# Reshaping a minibinder against a DUF2017 family protein

The target is a DUF2017 family protein from Leucobacter.

Target sequence: MTTERLQRLRSEARLERDTILEHRMRDGEDPAVAVAEVPDVDELVVLALRDEMLEDRGRLAEFGLARLAARSGGPDAREHRRNADRVEFELLREIAAGVPELTLAVWRVSHDLDVD

Starting minibinder: SSSEEKRRILEQSSDIIEELVERKSPGFSERQIIAIIILIYYIARRVKDPERFERKAREVLRLVLR

Computed backbone of the complex, before any changes:
């Protein structure tokens, strides 16, 4: 990851964000609500990086189906959210393997139910 | 409000990611740096207090800075 790549990812995310906002407003949503609900530029950058890594590991489809199911709002939405989180944390643990301090950090976040 | 605190945490997160990318140790792979970026964001989504977020994110950052 370089500064140049980060800036390019931010530029692409801004275009994506503008497209999402335009679509929502064309569908009749209040612009203030749309702006508040659509992910920020750097949130979109992180999501793109995660998806790239999931795809490299052949797990993007599994993760995407779990996220879609969680967004449906059905009775199993929380279970599907937990499944999506599990896939994401399994990815992070695989990459952290061989770096004990990073492995510990991933473990702490995955179990960090820190609400304070 | 929780909305304002969320905004502050996202802004702090963006600053920390930029610092990470600029200052990262050469001993870490590109995939490891990307994983740390994702981890910082995951902390940002789970921690509600901006000061606690900063502390937790800085602990992770210290693992990879020169």
């Amino acid at each position: 990851m370089t500064t140049e790549r980060l800036q390019r990812l931010r530029s692409e995310a801004r275009l994506e964000r503008d497209t999402i906002l335009e679509h929502r407003m064309r569908d009749g949503e209040d612009p203030a609500v749309a702006v508040a609900e659509v992910p920020d530029v750097d949130e979109l950058v992180v999501l793109a990086l995660r998806d790239e890594m999931l795809e490299d590991r052949g797990r993007l489809a599994e993760f995407g189906l779990a996220r879609l199911a969680a967004r449906s709002g059905g009775p199993d939405a929380r279970e599907h959210r937990r499944n999506a989180d599990r896939v994401e944390f399994e990815l992070l643990r695989e990459i952290a393997a061989g770096v004990p301090e990073l492995t510990l950090a991933v473990w702490r976040v995955s179990h960090d139910l820190d609400v304070d | 409000s929780s909305s304002e605190e969320k905004r502050r945490i996202l802004e702090q997160s963006s600053d920390i990611i930029e610092e990470l990318v600029e200052r990262k140790s050469p001993g870490f792979s590109e995939r490891q740096i990307i994983a740390i970026i994702i981890l910082i964001y995951y902390i940002a989504r789970r921690v509600k207090d901006p000061e606690r977020f900063e502390r937790k994110a800085r602990e992770v950052l210290r693992l990879v800075l020169r």

All structures and binding changes here are computed predictions, not lab measurements.

## The binder's second helix and the target's N-terminus

The variant carrying Q32N and I37D shows a large loss in predicted affinity. In the starting design, our baseline, binder Ile37 rests against target Met1 and Leu49, while binder Gln32 only grazes target Ile95 and Val99. The variant cannot be placed reliably on the target. An aspartate facing a greasy surface is the likelier problem, though the two substitutions are not separated.

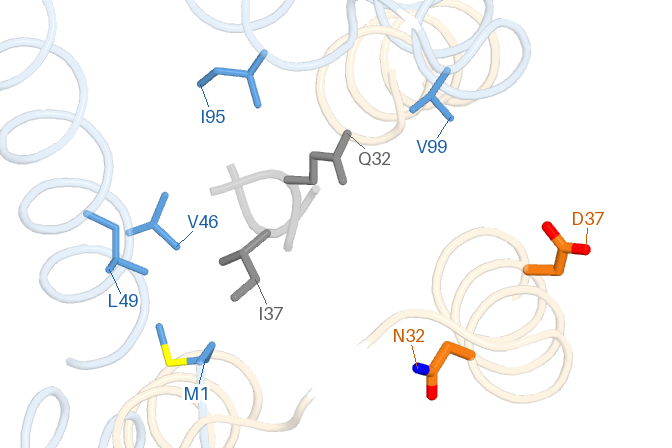
I37D and Q32N laid onto the earlier pose, with old side chains gray, new ones orange, and target Met1, Val46, Leu49, Ile95 and Val99 blue. Here and below, any dashes link polar atoms that lie close in one sampled model; the text goes by what most predictions agree on, which may be fewer bonds.

When E30M and R46I are introduced at opposite ends of the second helix, predicted binding declines sharply. Binder Met30 still touches target Met1 but cannot keep glutamate's salt bridge to target Arg5. Binder Ile46 settles against target Asp112 and Leu113, yet the whole binder shifts, and its Ser14 loses hydrogen bonds to target Arg10 and Asp42.

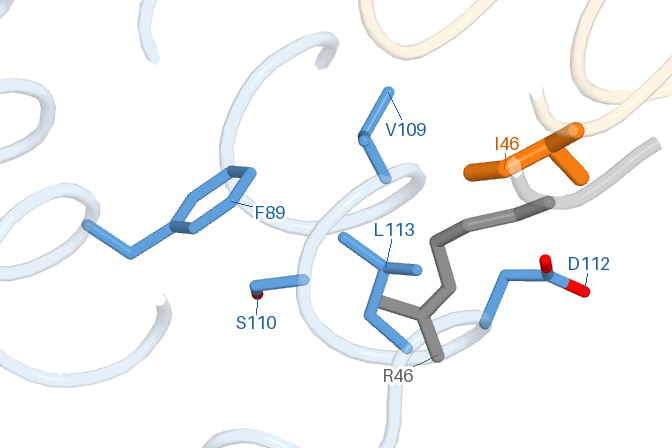
R46I with target Val109, Asp112 and Leu113.

Next is V21Y, in the neighboring first helix, and the predicted call is much weaker binding. Binder Val21 nestles among target Met1, Thr2 and Leu6, whereas tyrosine finds no lasting contact. The salt bridge from binder Glu18 to target Arg10 also disappears. The ring is probably too bulky for this spot.

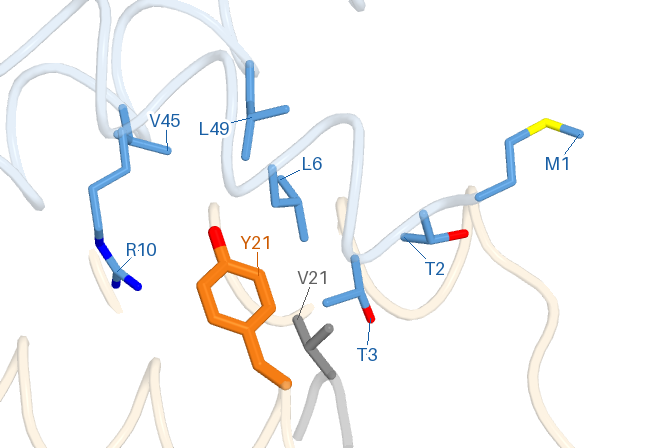
V21Y with target Met1, Thr2, Thr3 and Leu6.

Modeling suggests that with I34L and Y42M the binder loses much of its affinity. Binder Ile34 spans target Met1, Leu49 and Met53, but leucine keeps only Leu49. Farther along the second helix, Tyr42 lies against target Glu88, Phe89 and Val109, while methionine makes only glancing contacts in a shifted pose. Either loss of packing could be responsible.

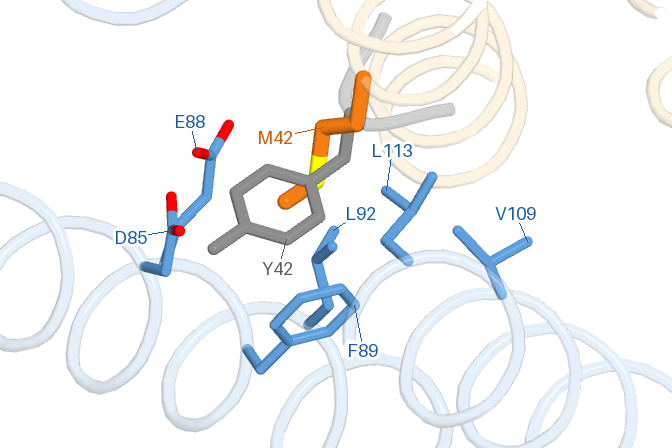
Y42M with target Glu88, Phe89, Leu92, Val109 and Leu113.

On its own, E30V is expected to leave the binder holding on far less tightly. No dependable pose emerges once binder Glu30, which touches target Met1 and pairs with target Arg5, becomes a short, uncharged valine. That points to the salt bridge as an anchor.

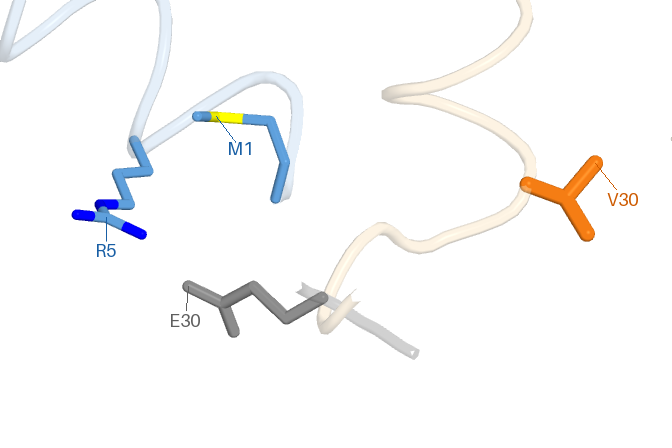
E30V laid onto the earlier pose, beside target Met1 and Arg5.

## The flanking helices

The variant with L10R and L63I brings a gain in predicted affinity and becomes the baseline. In the binder's third helix, Leu63 touches only target Glu101, while isoleucine also reaches target Leu104 and Ala105. In its first helix, position 10 trades contact with target Glu43 for target Asp40. Broader hydrophobic packing could help, as could a positive charge near an acidic patch, but neither can take the credit alone.

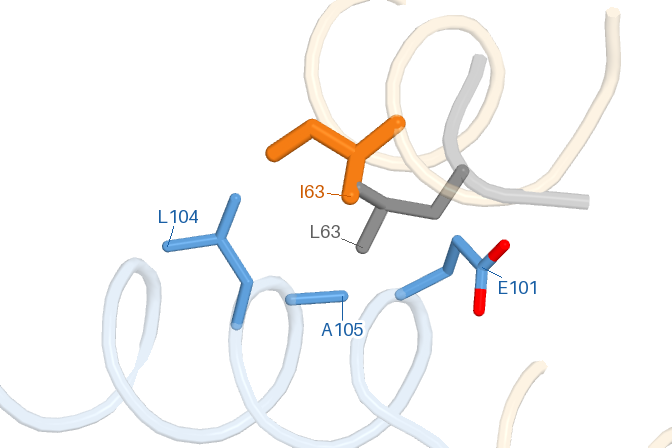
L63I with target Glu101, Leu104 and Ala105, the old binder laid onto the new pose.

## The second helix and the loop leading into it

When L39V and R46Y enter this baseline, predicted binding falls steeply. Binder Leu39 fits among target Phe89, Ala105, Val106 and Val109, while the shorter valine merely brushes target Leu92 and Val106. Binder Tyr46 stays against target Leu113 but lacks arginine's hydrogen bond to that backbone and its salt bridge to target Asp85. Both the hydrophobic and the polar losses may contribute.

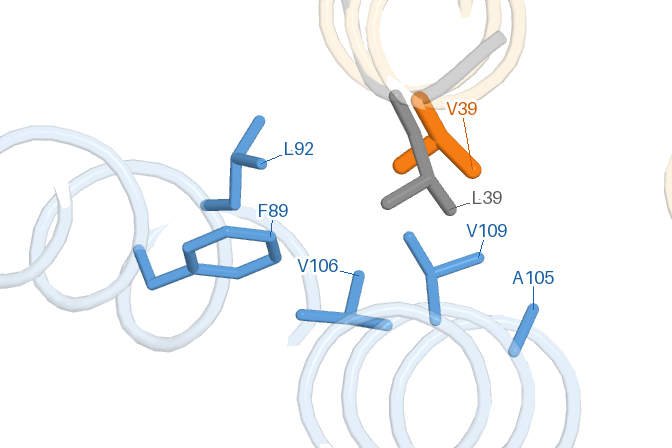
L39V with target Phe89, Leu92, Ala105, Val106 and Val109.

For Y42F with E59D, the predicted call is essentially unchanged binding, and neither is kept. Binder Phe42 gives up tyrosine's hydrogen bond to target Asp85 but still lies against that residue and target Phe89 and Leu113. In the third helix, the shorter Asp59 drops a salt bridge to target Arg108. Both polar links look dispensable, although a new salt bridge between binder Arg10 and target Asp40 may compensate.

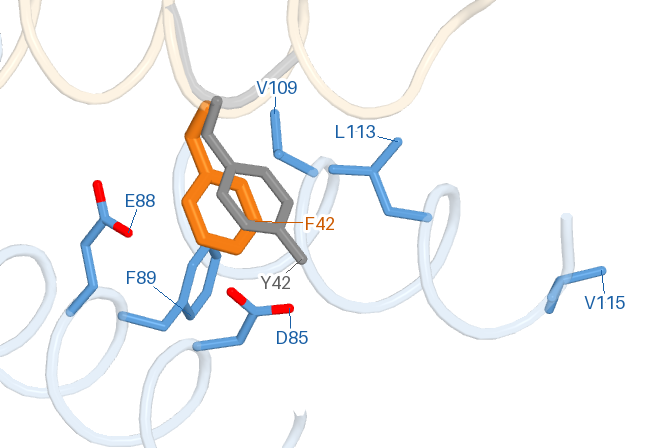
Y42F with target Asp85, Glu88, Phe89 and Leu113.

Modeling suggests that the binder retains its affinity with F28Y, which is not carried forward. Phe28, in the binder's loop, leans on target Val99, and tyrosine touches it more lightly. This contact seems to tolerate some loosening.

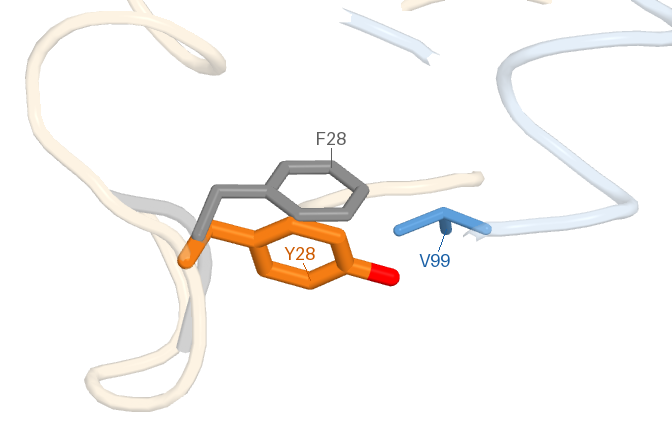
F28Y beside target Val99.

Together, Q32I and I38Q are expected to weaken binding greatly. In the baseline, binder Gln32 meets target Leu102, and binder Ile38 sits among target Arg50, Glu88 and Leu92. The variant has no trustworthy pose to inspect. Polar glutamine may be a poor partner for the leucine and the carbon stems of the charged residues, but Q32I could also be at fault.

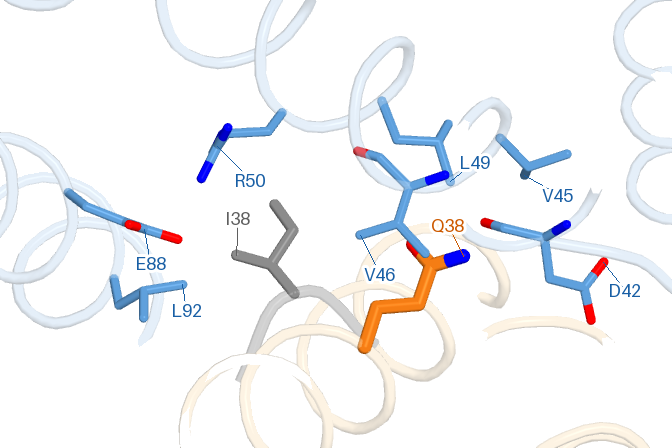
I38Q laid onto the earlier pose, near target Arg50, Glu88 and Leu92.

The E30L variant gives a large drop in predicted affinity, with no convincing placement on the target. Leucine is closer to binder Glu30 in size than valine is and could in principle touch target Met1, but it cannot pair with target Arg5. Methionine, valine and leucine all lack the negative charge, which is plausibly what this position needs.

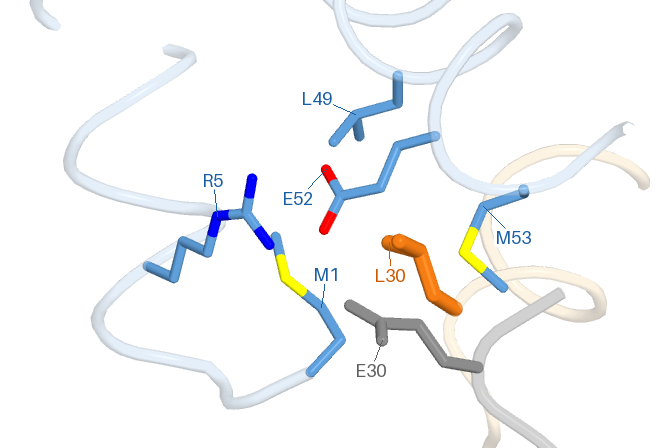
E30L with target Met1, Arg5, Leu49 and Met53.

When K24H and Y42W are introduced, predicted binding holds steady, and the baseline stays as it is. Binder loop position 24 skims target Met1 either way. Binder Trp42 lies against target Glu88 and Val109, in place of tyrosine's contacts with target Asp85, Phe89, Leu113 and Val115. Along with the phenylalanine variant, this suggests that the surface accepts several aromatic shapes.

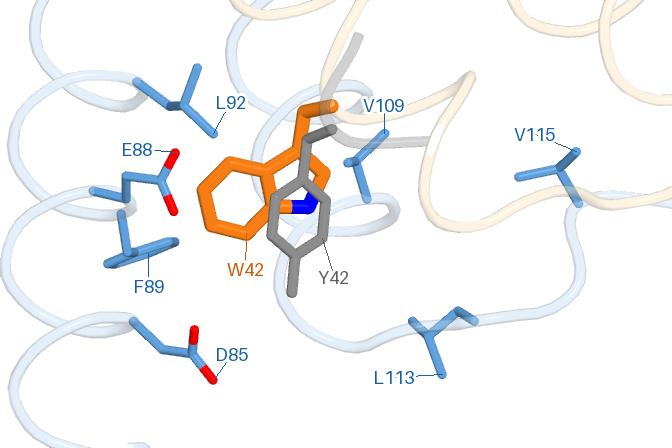
Y42W with target Asp85, Glu88, Phe89 and Val109.

For I37E, the prediction is greatly reduced binding. Binder Ile37 only lightly touches target Met1 and Val46 in this baseline, yet glutamate holds no contact and the binder moves. Its first helix loses links to target Asp42, Arg10 and Met1. Even a lightly engaged position may reject a charge when its surroundings are hydrophobic.

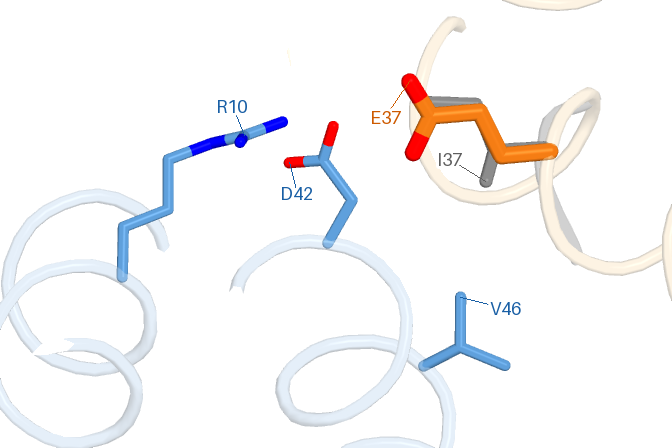
I37E with target Arg10, Asp42 and Val46, the old binder laid onto the new pose.

Modeling indicates a heavy loss of affinity with I37D and I43V, and leaves the pose uncertain. Shortening binder Ile43 could loosen its contact with target Val109. Still, every variant with an acid at binder position 37 has fared badly, so a charge near target Met1 and Val46 is the simpler explanation.

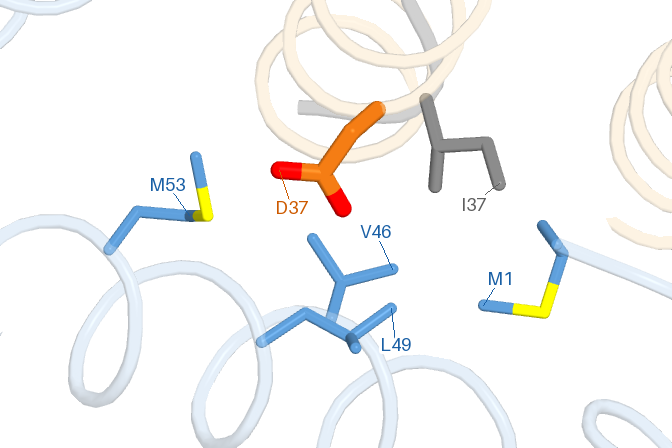
I37D laid onto the earlier pose, near target Met1, Val46, Leu49 and Met53.

## The first helix and its neighbors

S3R is predicted to leave the binder holding the target more tightly, and it joins the baseline. Neither serine nor arginine makes a lasting target contact from this site at the start of the first helix. Elsewhere, binder Arg10 gains a hydrogen bond to the backbone of target Val38, while binder Arg46 loses its salt bridge to target Asp85. The contacts do not clearly explain the gain.

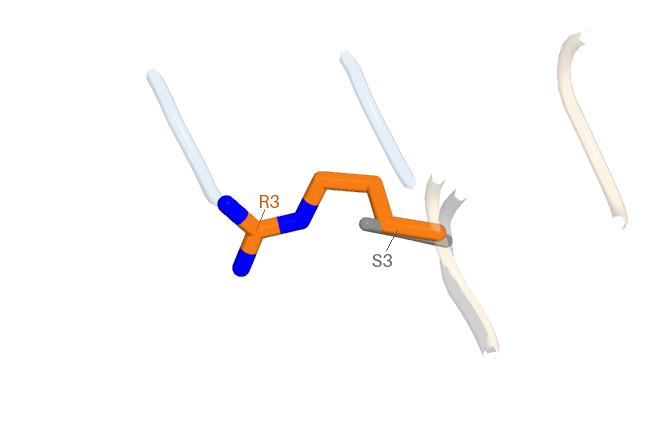
S3R, with no target residue close enough to be drawn.

The variant combining V21K and I38V suffers a large loss in predicted affinity and has no reliable pose. Lysine puts a long, charged chain where binder Val21 fits against target Met1, Thr2, Thr3 and Leu6. Valine trims a carbon from binder Ile38, which contacts target Arg50, Glu88 and Leu92. Either change could spoil the fit.

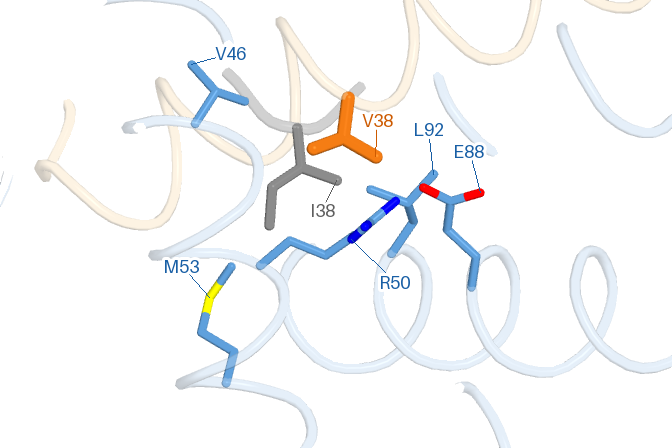
I38V with target Val46, Arg50, Glu88 and Leu92.

When V21T and Q32I are introduced, predicted binding declines severely, with no well-defined pose. Threonine keeps the shape of binder Val21 but brings a hydroxyl toward target Met1 and Leu6, while isoleucine replaces binder Gln32 beside target Leu102. Both variants containing Q32I fare poorly, but each also alters a hydrophobic contact, so the cause remains open.

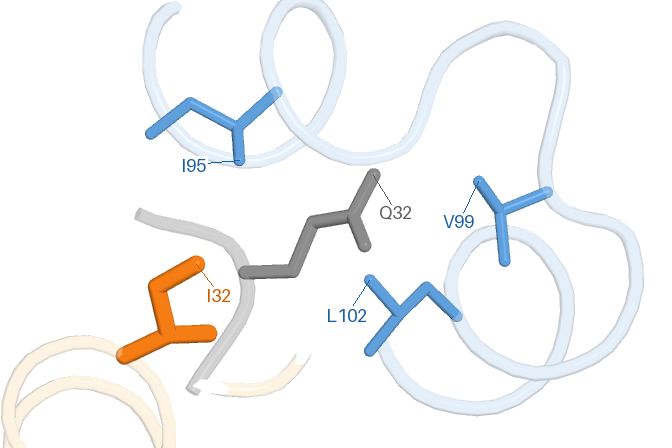
Q32I laid onto the earlier pose, near target Ile95, Val99 and Leu102.

## The interface as a whole

The best design carries S3R, L10R and L63I. Its modeled interface is confident, and its predicted binding is far better than the starting design's.

Final sequence: SSREEKRRIREQSSDIIEELVERKSPGFSERQIIAIIILIYYIARRVKDPERFERKAREVLRIVLR

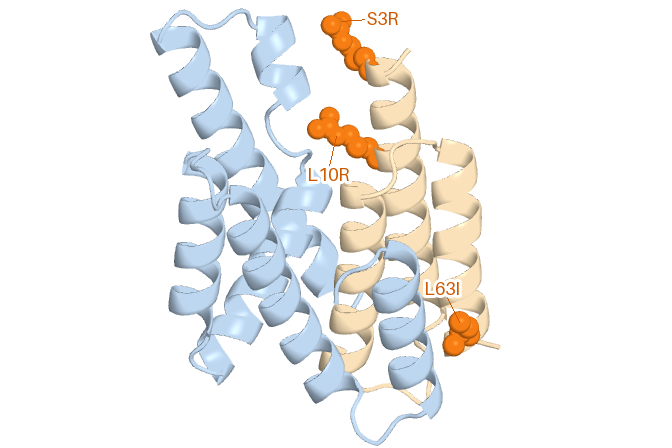
The final complex, with the target pale blue, the binder pale orange and the side chains changed by S3R, L10R and L63I as orange spheres.

The predictions favor a hydrophobic stripe along the binder's second helix. Binder Ile34, Ile37 and Ile38 cover target Met1, Val46, Leu49, Met53 and Leu92, while binder Leu39 reaches target Phe89, Val106 and Val109. Variants that shorten or reshape these side chains fare poorly, though mostly with a second substitution present. Binder position 42 appears content with tyrosine, phenylalanine or tryptophan.

At the target's N-terminus, the models favor a small hydrophobic residue at binder position 21 and a glutamate at 30 to pair with target Arg5. On the flanks, they favor the combination of binder Arg10 near target Asp40 and binder Ile63 against target Leu104 and Ala105, with binder Arg3 helping for reasons that remain unclear. The changes they most clearly disfavor are an acid at binder position 37, a bulky ring at 21, and a hydrophobic replacement for Glu30.